The starting design was a 64-residue helical minibinder, modelled against a dinitrogenase iron-molybdenum cofactor biosynthesis domain-containing protein from Syntrophaceae.

Target sequence: MKVAIPMFKDRISPLFSTAPEALLVQTEGGRVCGSWKINLARLSPTERRVKFLGLGIEALFCGGIDEATRRWFERQGIHVEDNRMGNAMEILERHLYASCSERLNET

Starting binder: GISEKTVKILAMALFRYFYLGIPDKEKIEEYLKVSDEDKDKVEREVMKLFREESKKRGENLRIQ

A model of the two together, with the target as the first chain:
Amino acid sequence: MKVAIPMFKDRISPLFSTAPEALLVQTEGGRVCGSWKINLARLSPTERRVKFLGLGIEALFCGGIDEATRRWFERQGIHVEDNRMGNAMEILERHLYASCSERLNET
Amino acid sequence: GISEKTVKILAMALFRYFYLGIPDKEKIEEYLKVSDEDKDKVEREVMKLFREESKKRGENLRIQ
């Protein structure tokens, strides 16, 4: 599973629309397998949305995002976890732990 | 920690930067130096400002 996290420094960007960079995270079996920094500077709003789509992500973890943009991502099959704040990796790891625990408990 | 007044001043500067693209380098640098706890306070205020702006636009659309 690939996820993207719009960033400002090591924190989730408070707003999606002008985040200067994003972290692309590859996960498998509830573990982080790799991460990459993506430069978002100087992209138009349309270029930004298309850039995120081209990453092949299944989910977007972000701060504030306008409703039209959120719906646009969801129409593309990208789940949006909005209104997140704080350390990006802590938020993602908590989400992955919950997902991994569900799989283990299924059997 | 920083005062509630300072939280609001820094939050407005960040909101203007992220929402309007208008940087205030001095205020952004000040925000970057505060503790993680104070960053949380500032960022909560930024998200409040964003929600208030979004509500105004949404309310206008519903009336029309």

All structures and binding outcomes here were predicted by computer, and none was measured.

The binder laid three helices against the target's loops. From the first two, Phe18, Tyr19, Tyr31 and Leu32 covered a largely hydrophobic patch around target Phe8, Pro14 and Leu15. On the third, Asp36, Asp40 and Glu43 formed salt bridges with target Arg11, while Val46, Met47 and Phe50 made a nonpolar stripe farther along. Each variant was built from, and compared with, the best design so far, called the parent sequence.

## Variant 1: F50L/G58R

Binder Phe50, on the third helix, rested against target Leu15, Gly64 and Ile65, while binder Gly58 lay in a loop with no lasting target contact. F50L/G58R seemed to diminish predicted affinity sharply. The variant could not be placed reliably on the target. Leucine may have fitted poorly, or the loop may have needed glycine's flexibility, but the pair left those possibilities unresolved.

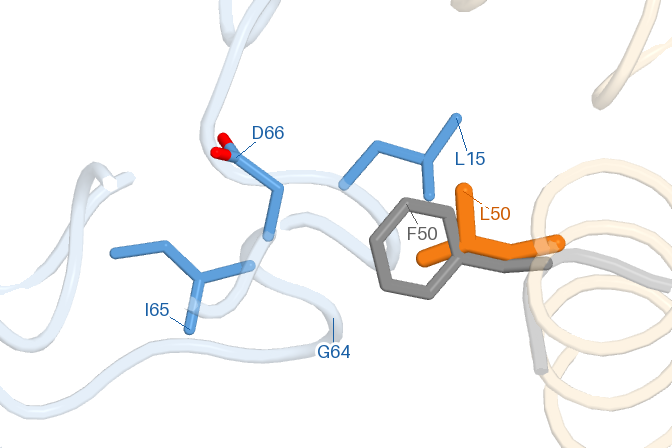
F50L beside target Leu15, Gly64 and Ile65, with the old side chain gray, the new one orange and target residues blue. The close-ups each come from a single predicted structure, whose polar contacts are dashed; only those that persist from model to model count as bonds in the text.

## Variant 2: F50Q

This edit put a polar amide where the binder's ring had met target Leu15 and Ile65. In the model, F50Q rendered the binder less sticky toward the target. No dependable pose emerged, but glutamine would plausibly pay a price for shedding water beside two aliphatic side chains.

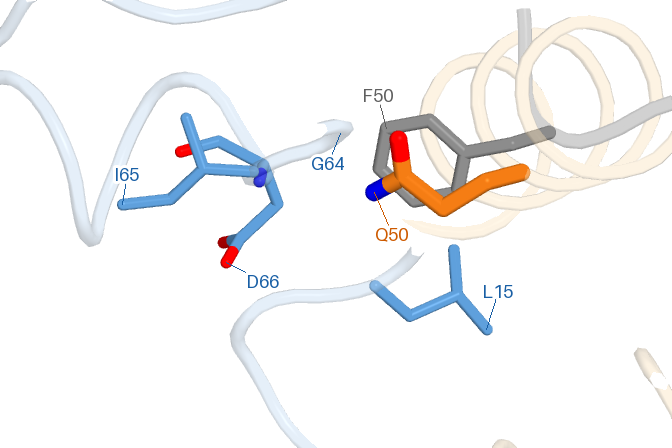
F50Q near target Leu15, Gly64, Ile65 and Asp66.

## Variant 3: L32E

Leu32, on the binder's second helix, leaned on target Phe8 and Lys9. In the L32E variant, the binder's predicted hold was weaker, and its placement uncertain. Although glutamate could in principle pair with the lysine, nonpolar contact with the ring and the lysine's stem was probably worth more.

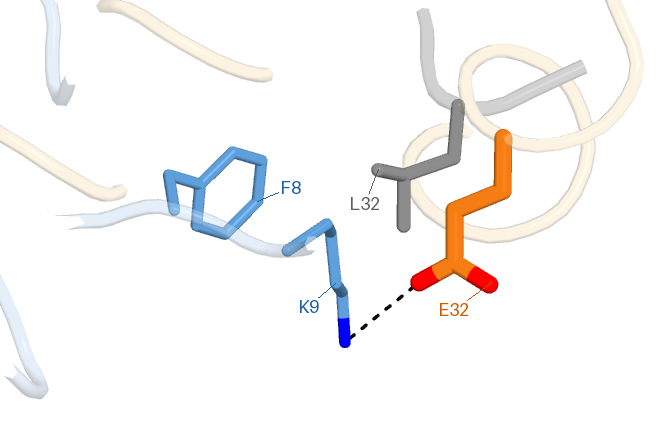
L32E alongside target Phe8 and Lys9.

## Variant 4: K39Y

Binder Lys39 lay against target Arg11, among the acids of the third helix. With K39Y, the binder was predicted to bind far more weakly than the parent sequence. Its bound geometry was unresolved, though a rigid ring might have crowded the salt bridges around the arginine.

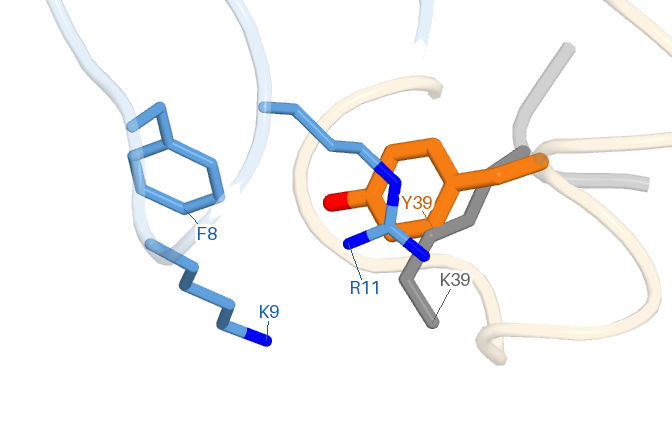
K39Y with target Phe8, Lys9 and Arg11.

## Variant 5: F18A/D36Y

Binder Phe18, on the first helix, touched target Phe8, Pro14, Leu15 and Thr18, with a backbone hydrogen bond to the last. Binder Asp36 paired with target Arg11. The computed verdict on F18A/D36Y was strongly detrimental, and no convincing complex formed. The edits removed a large hydrophobic surface and a charge together, and either could have been responsible.

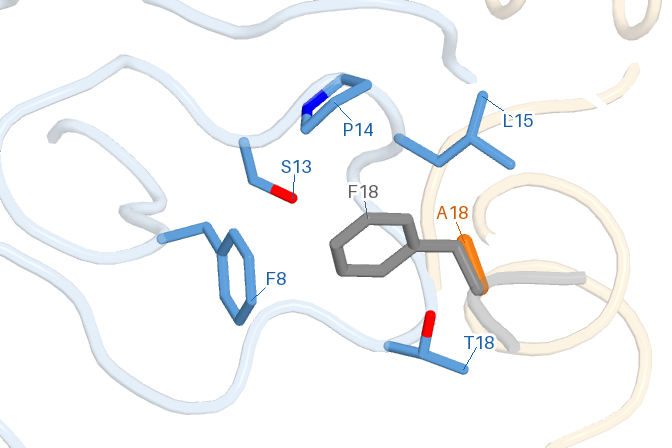
F18A overlaid on the parent's pose, among target Phe8, Pro14, Leu15 and Thr18.

## Variant 6: E43W/V46D

On the binder's third helix, Glu43 formed a salt bridge with target Arg11 and, like its neighbor Val46, touched target Pro14. When it came to E43W/V46D, predicted binding got much worse. There was no trustworthy pose to inspect, but losing an ion pair and pushing a carboxylate against proline were both likely liabilities.

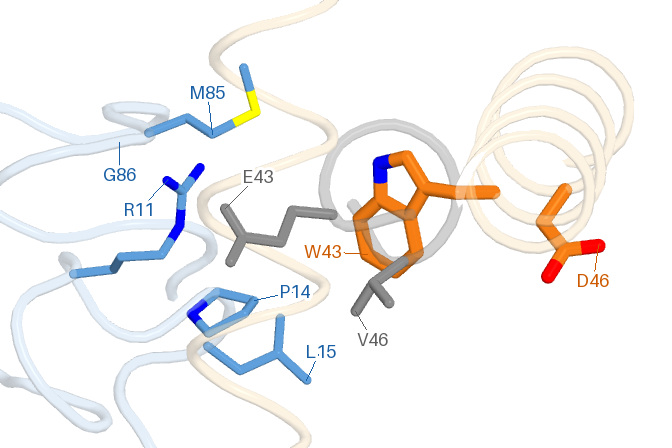
E43W/V46D superimposed on the parent's pose, near target Arg11, Pro14 and Met85.

## Variant 7: E43R/R44V

Here binder Glu43 had its charge reversed beside target Arg11, and binder Arg44, which rested on target Met85, was shortened. E43R/R44V appeared to cut modelled affinity severely, leaving the docking uncertain. Repulsion between arginines was a reasonable explanation, although valine's short reach and modest helix propensity could also have contributed.

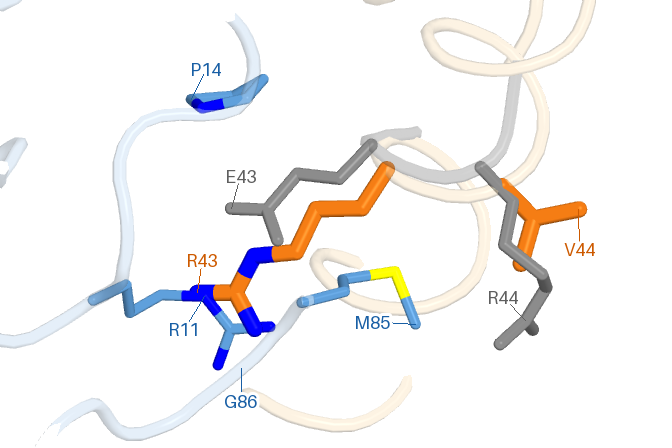
E43R/R44V laid onto the parent's pose, with target Arg11, Pro14 and Met85.

## Variant 8: F50L/S54L

Leucine again replaced binder Phe50 over target Leu15, Gly64 and Ile65. A second leucine replaced binder Ser54, a turn along the helix, which had no persistent contact. F50L/S54L made the binder less sticky in the prediction, with no reliable pose. The loss was milder than with F50L/G58R, so the accompanying edit apparently mattered, but neither pairing recommended leucine at position 50.

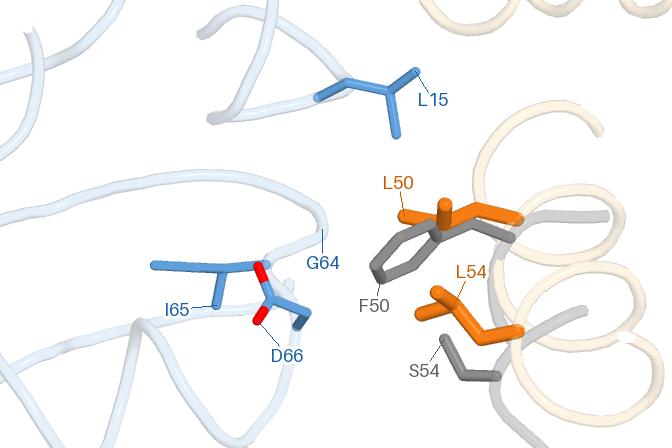
F50L/S54L near target Leu15, Gly64 and Ile65.

## Variant 9: E43L/R44Q

These edits neutralized binder Glu43, a partner of target Arg11, and binder Arg44, which lay on target Met85. In the E43L/R44Q variant, the computed hold was much weaker, and the complex was poorly defined. All three variants lacking Glu43 had now fared badly, suggesting that its salt bridge mattered, though each carried a second edit.

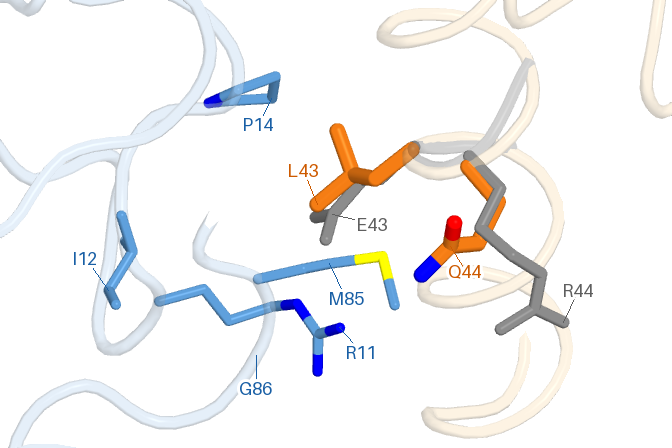
E43L/R44Q set on the parent's pose, beside target Arg11, Pro14 and Met85.

## Variant 10: K39D

Replacing binder Lys39 with aspartate put another acid next to target Arg11. This binder was predicted to bind far less strongly than the parent sequence, and it found no settled position. Since tyrosine had also done poorly, lysine's flexible stem may have suited the packing, while its charge may have balanced the binder's surrounding acids.

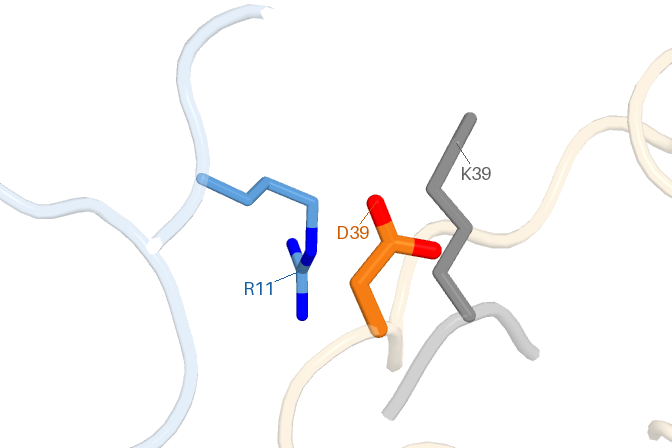
K39D overlaid on the parent's pose, next to target Arg11.

## Variant 11: F50M

Binder Phe50, still against target Leu15, Gly64 and Ile65, became a flexible thioether. With F50M, predicted binding got much better, and this variant became the parent sequence.

Met50 touched target Pro14 and Leu15, and the binder's C-terminal loop gained contacts. Its Leu61 settled on target Leu15 and Ile65, and its Asn60 made a main-chain hydrogen bond with target Glu67. Meanwhile, binder Phe18 and Tyr19 lost touch with target Leu15, and binder Glu43 with target Pro14. Methionine, nonpolar unlike glutamine and unbranched unlike leucine, probably kept the patch covered while leaving room for the loop.

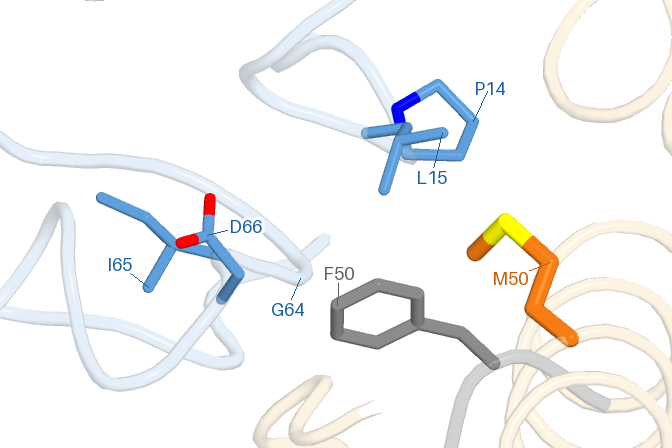
F50M among target Pro14, Leu15, Gly64 and Ile65.

## Variant 12: R62Y

In the new parent's loop, Arg62 formed salt bridges with target Glu67 and Asp82 and backbone hydrogen bonds with target Ile65 and Asn83, despite lying near target Arg70. R62Y seemed to reduce predicted affinity greatly, and no clear binding mode remained. Tyrosine could not replace those ion pairs, which likely helped pin the loop down.

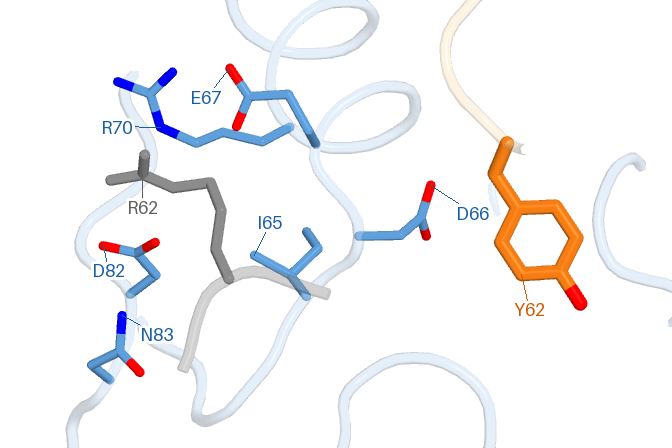
R62Y placed on the parent's pose, with target Ile65, Glu67, Arg70 and Asp82.

## Variant 13: M47Y/L61F

Binder Met47 touched target Pro14 and Gly63, and binder Leu61 covered target Leu15, Gly64 and Ile65. M47Y/L61F left the modelled binder far less sticky.

Tyr47 reached target Gly63 and Met85 and hydrogen-bonded to the backbone of target Arg84, while Phe61 met target Leu15, Ile65 and Asp66. However, binder Arg62 lost its main-chain bond to target Ile65 and its salt bridge with target Glu67. One or both rings may have nudged the loop out of register.

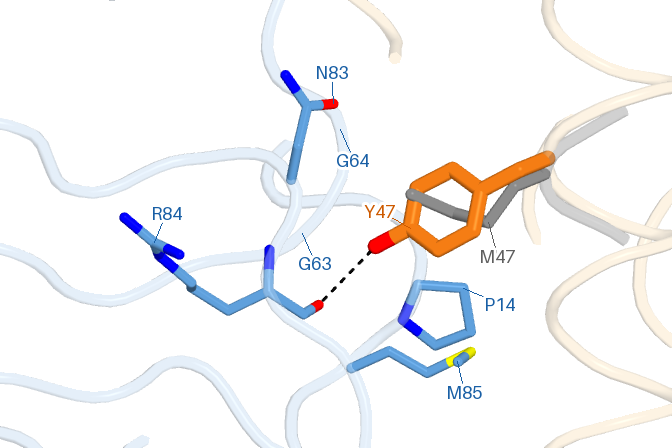
M47Y near target Gly63, Arg84 and Met85.

## Variant 14: D36I/R44F

Binder Asp36 paired with target Arg11 but also sat near the like charge of target Glu90, and binder Arg44 lay on target Met85. In the D36I/R44F variant, the predicted hold was far weaker, with no credible pose. Any relief of repulsion was perhaps outweighed by the lost salt bridge, or the new ring fitted badly.

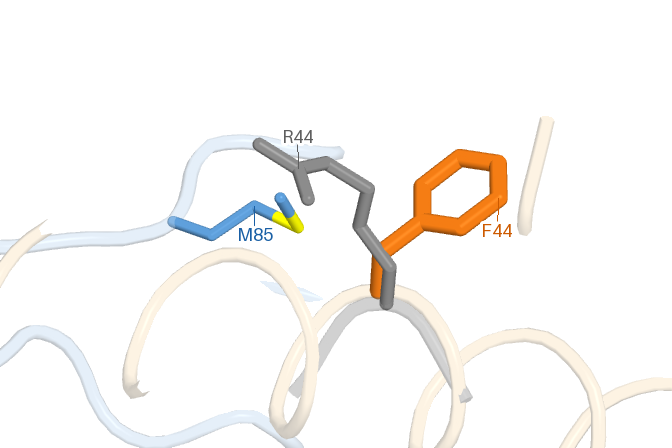
R44F beside target Met85.

## Variant 15: L32V/I63L

Binder Leu32 rested on target Lys9, while Ile63, in the binder's loop, only grazed target Gly64 and Asn83. The L32V/I63L binder was predicted to bind more weakly than the parent sequence. Both new side chains kept those contacts, and only the one between binder Met47 and target Gly63 disappeared. The contacts did not clearly explain the decline.

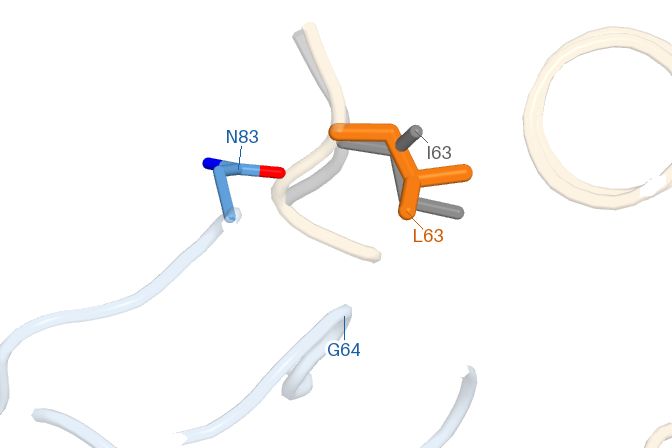
I63L with target Gly64 and Asn83.

## Variant 16: M47W/Q64N

Binder Met47 lay against target Pro14 and Gly63, and the binder's terminal Gln64 touched target Asn83 and made a backbone hydrogen bond to it. The computed verdict on M47W/Q64N was strongly beneficial, and both edits joined F50M in the parent sequence.

Trp47 hydrogen-bonded to the backbone of target Pro14 and spread across target Gly63, Asn83, Arg84 and Met85, while Asn64 kept glutamine's contacts. Binder Tyr31 gained a hydrogen bond to target Arg11, binder Asp40 met target Met85, and binder Ile63 closed on target Gly64, although binder Met50 left target Pro14. The indole, a broad flat surface with its own hydrogen-bond donor, plausibly suited these loops, but this pair alone could not assign the credit.

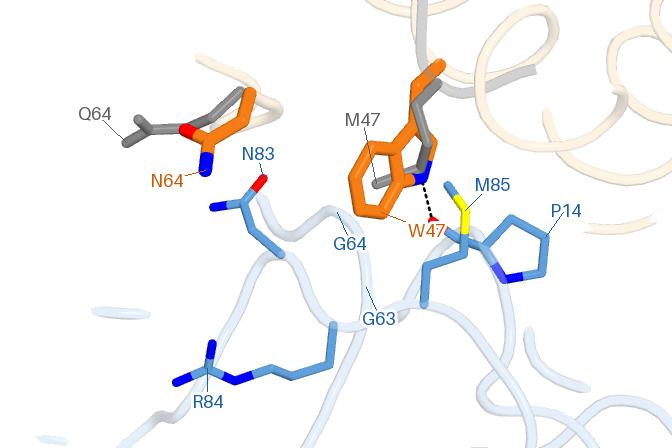
M47W/Q64N among target Pro14, Gly63, Asn83, Arg84 and Met85.

## Variant 17: K8S/N64Q

Lys8, on the binder's first helix, had no regular target contact, and binder Asn64, against target Asn83, reverted to glutamine. With K8S/N64Q, predicted binding stayed about where it was, and the parent sequence was kept. Ser8 likewise stayed clear of the target, and Gln64 made the same contacts as asparagine. Unless the two edits offset each other, this pointed to tryptophan as the main source of the preceding gain.

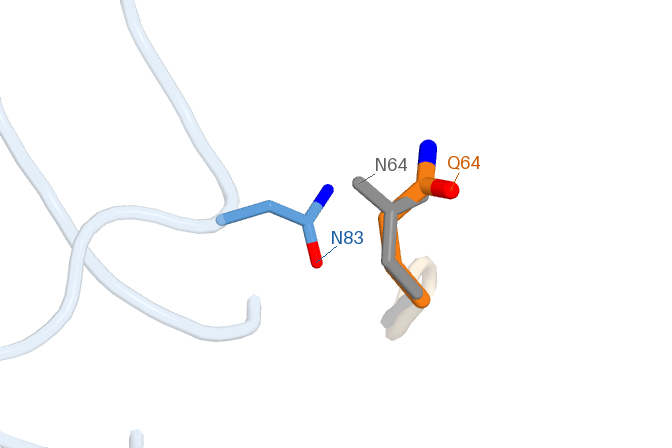
N64Q next to target Asn83.

## The final design and the target's preferences

The best design was F50M/M47W/Q64N, predicted to bind far better than the start, with a confidently modelled interface.

Final binder: GISEKTVKILAMALFRYFYLGIPDKEKIEEYLKVSDEDKDKVEREVWKLMREESKKRGENLRIN

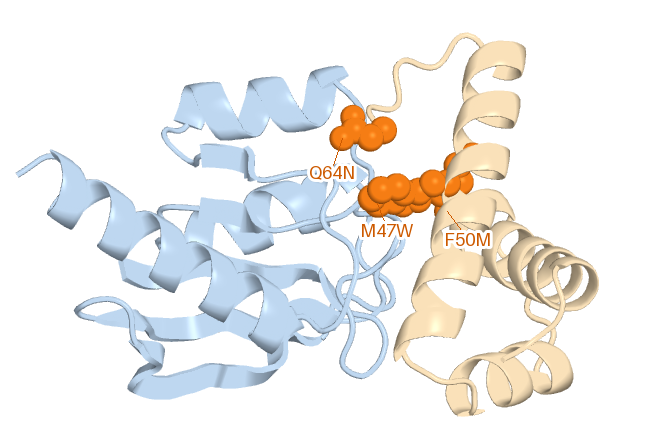
The whole final complex, with the target pale blue, the binder pale orange and side chains changed from the start as orange spheres.

The predictions favored a binder that met target Arg11 with acids at positions 36, 40 and 43 and kept lysine at 39. They also favored nonpolar cover for target Phe8, Lys9 and Pro14, supplied in part by binder Phe18 and Leu32. Farther along the binder, the preferred arrangement was a slender methionine at 50 on target Leu15 and a tryptophan at 47 spanning target Pro14 and Met85. In the binder's terminal loop, Leu61 supplied hydrophobic packing and Arg62 bridged target Glu67 and Asp82, while position 64 appeared to accept either amide.

The clearest things to avoid in the binder, from single edits, were glutamate at 32, tyrosine or aspartate at 39, glutamine at 50 and tyrosine at 62. Paired edits argued, less directly, against removing Phe18 or the acids at 36 and 43, and against added bulk that cost the terminal loop its backbone pairing with the target.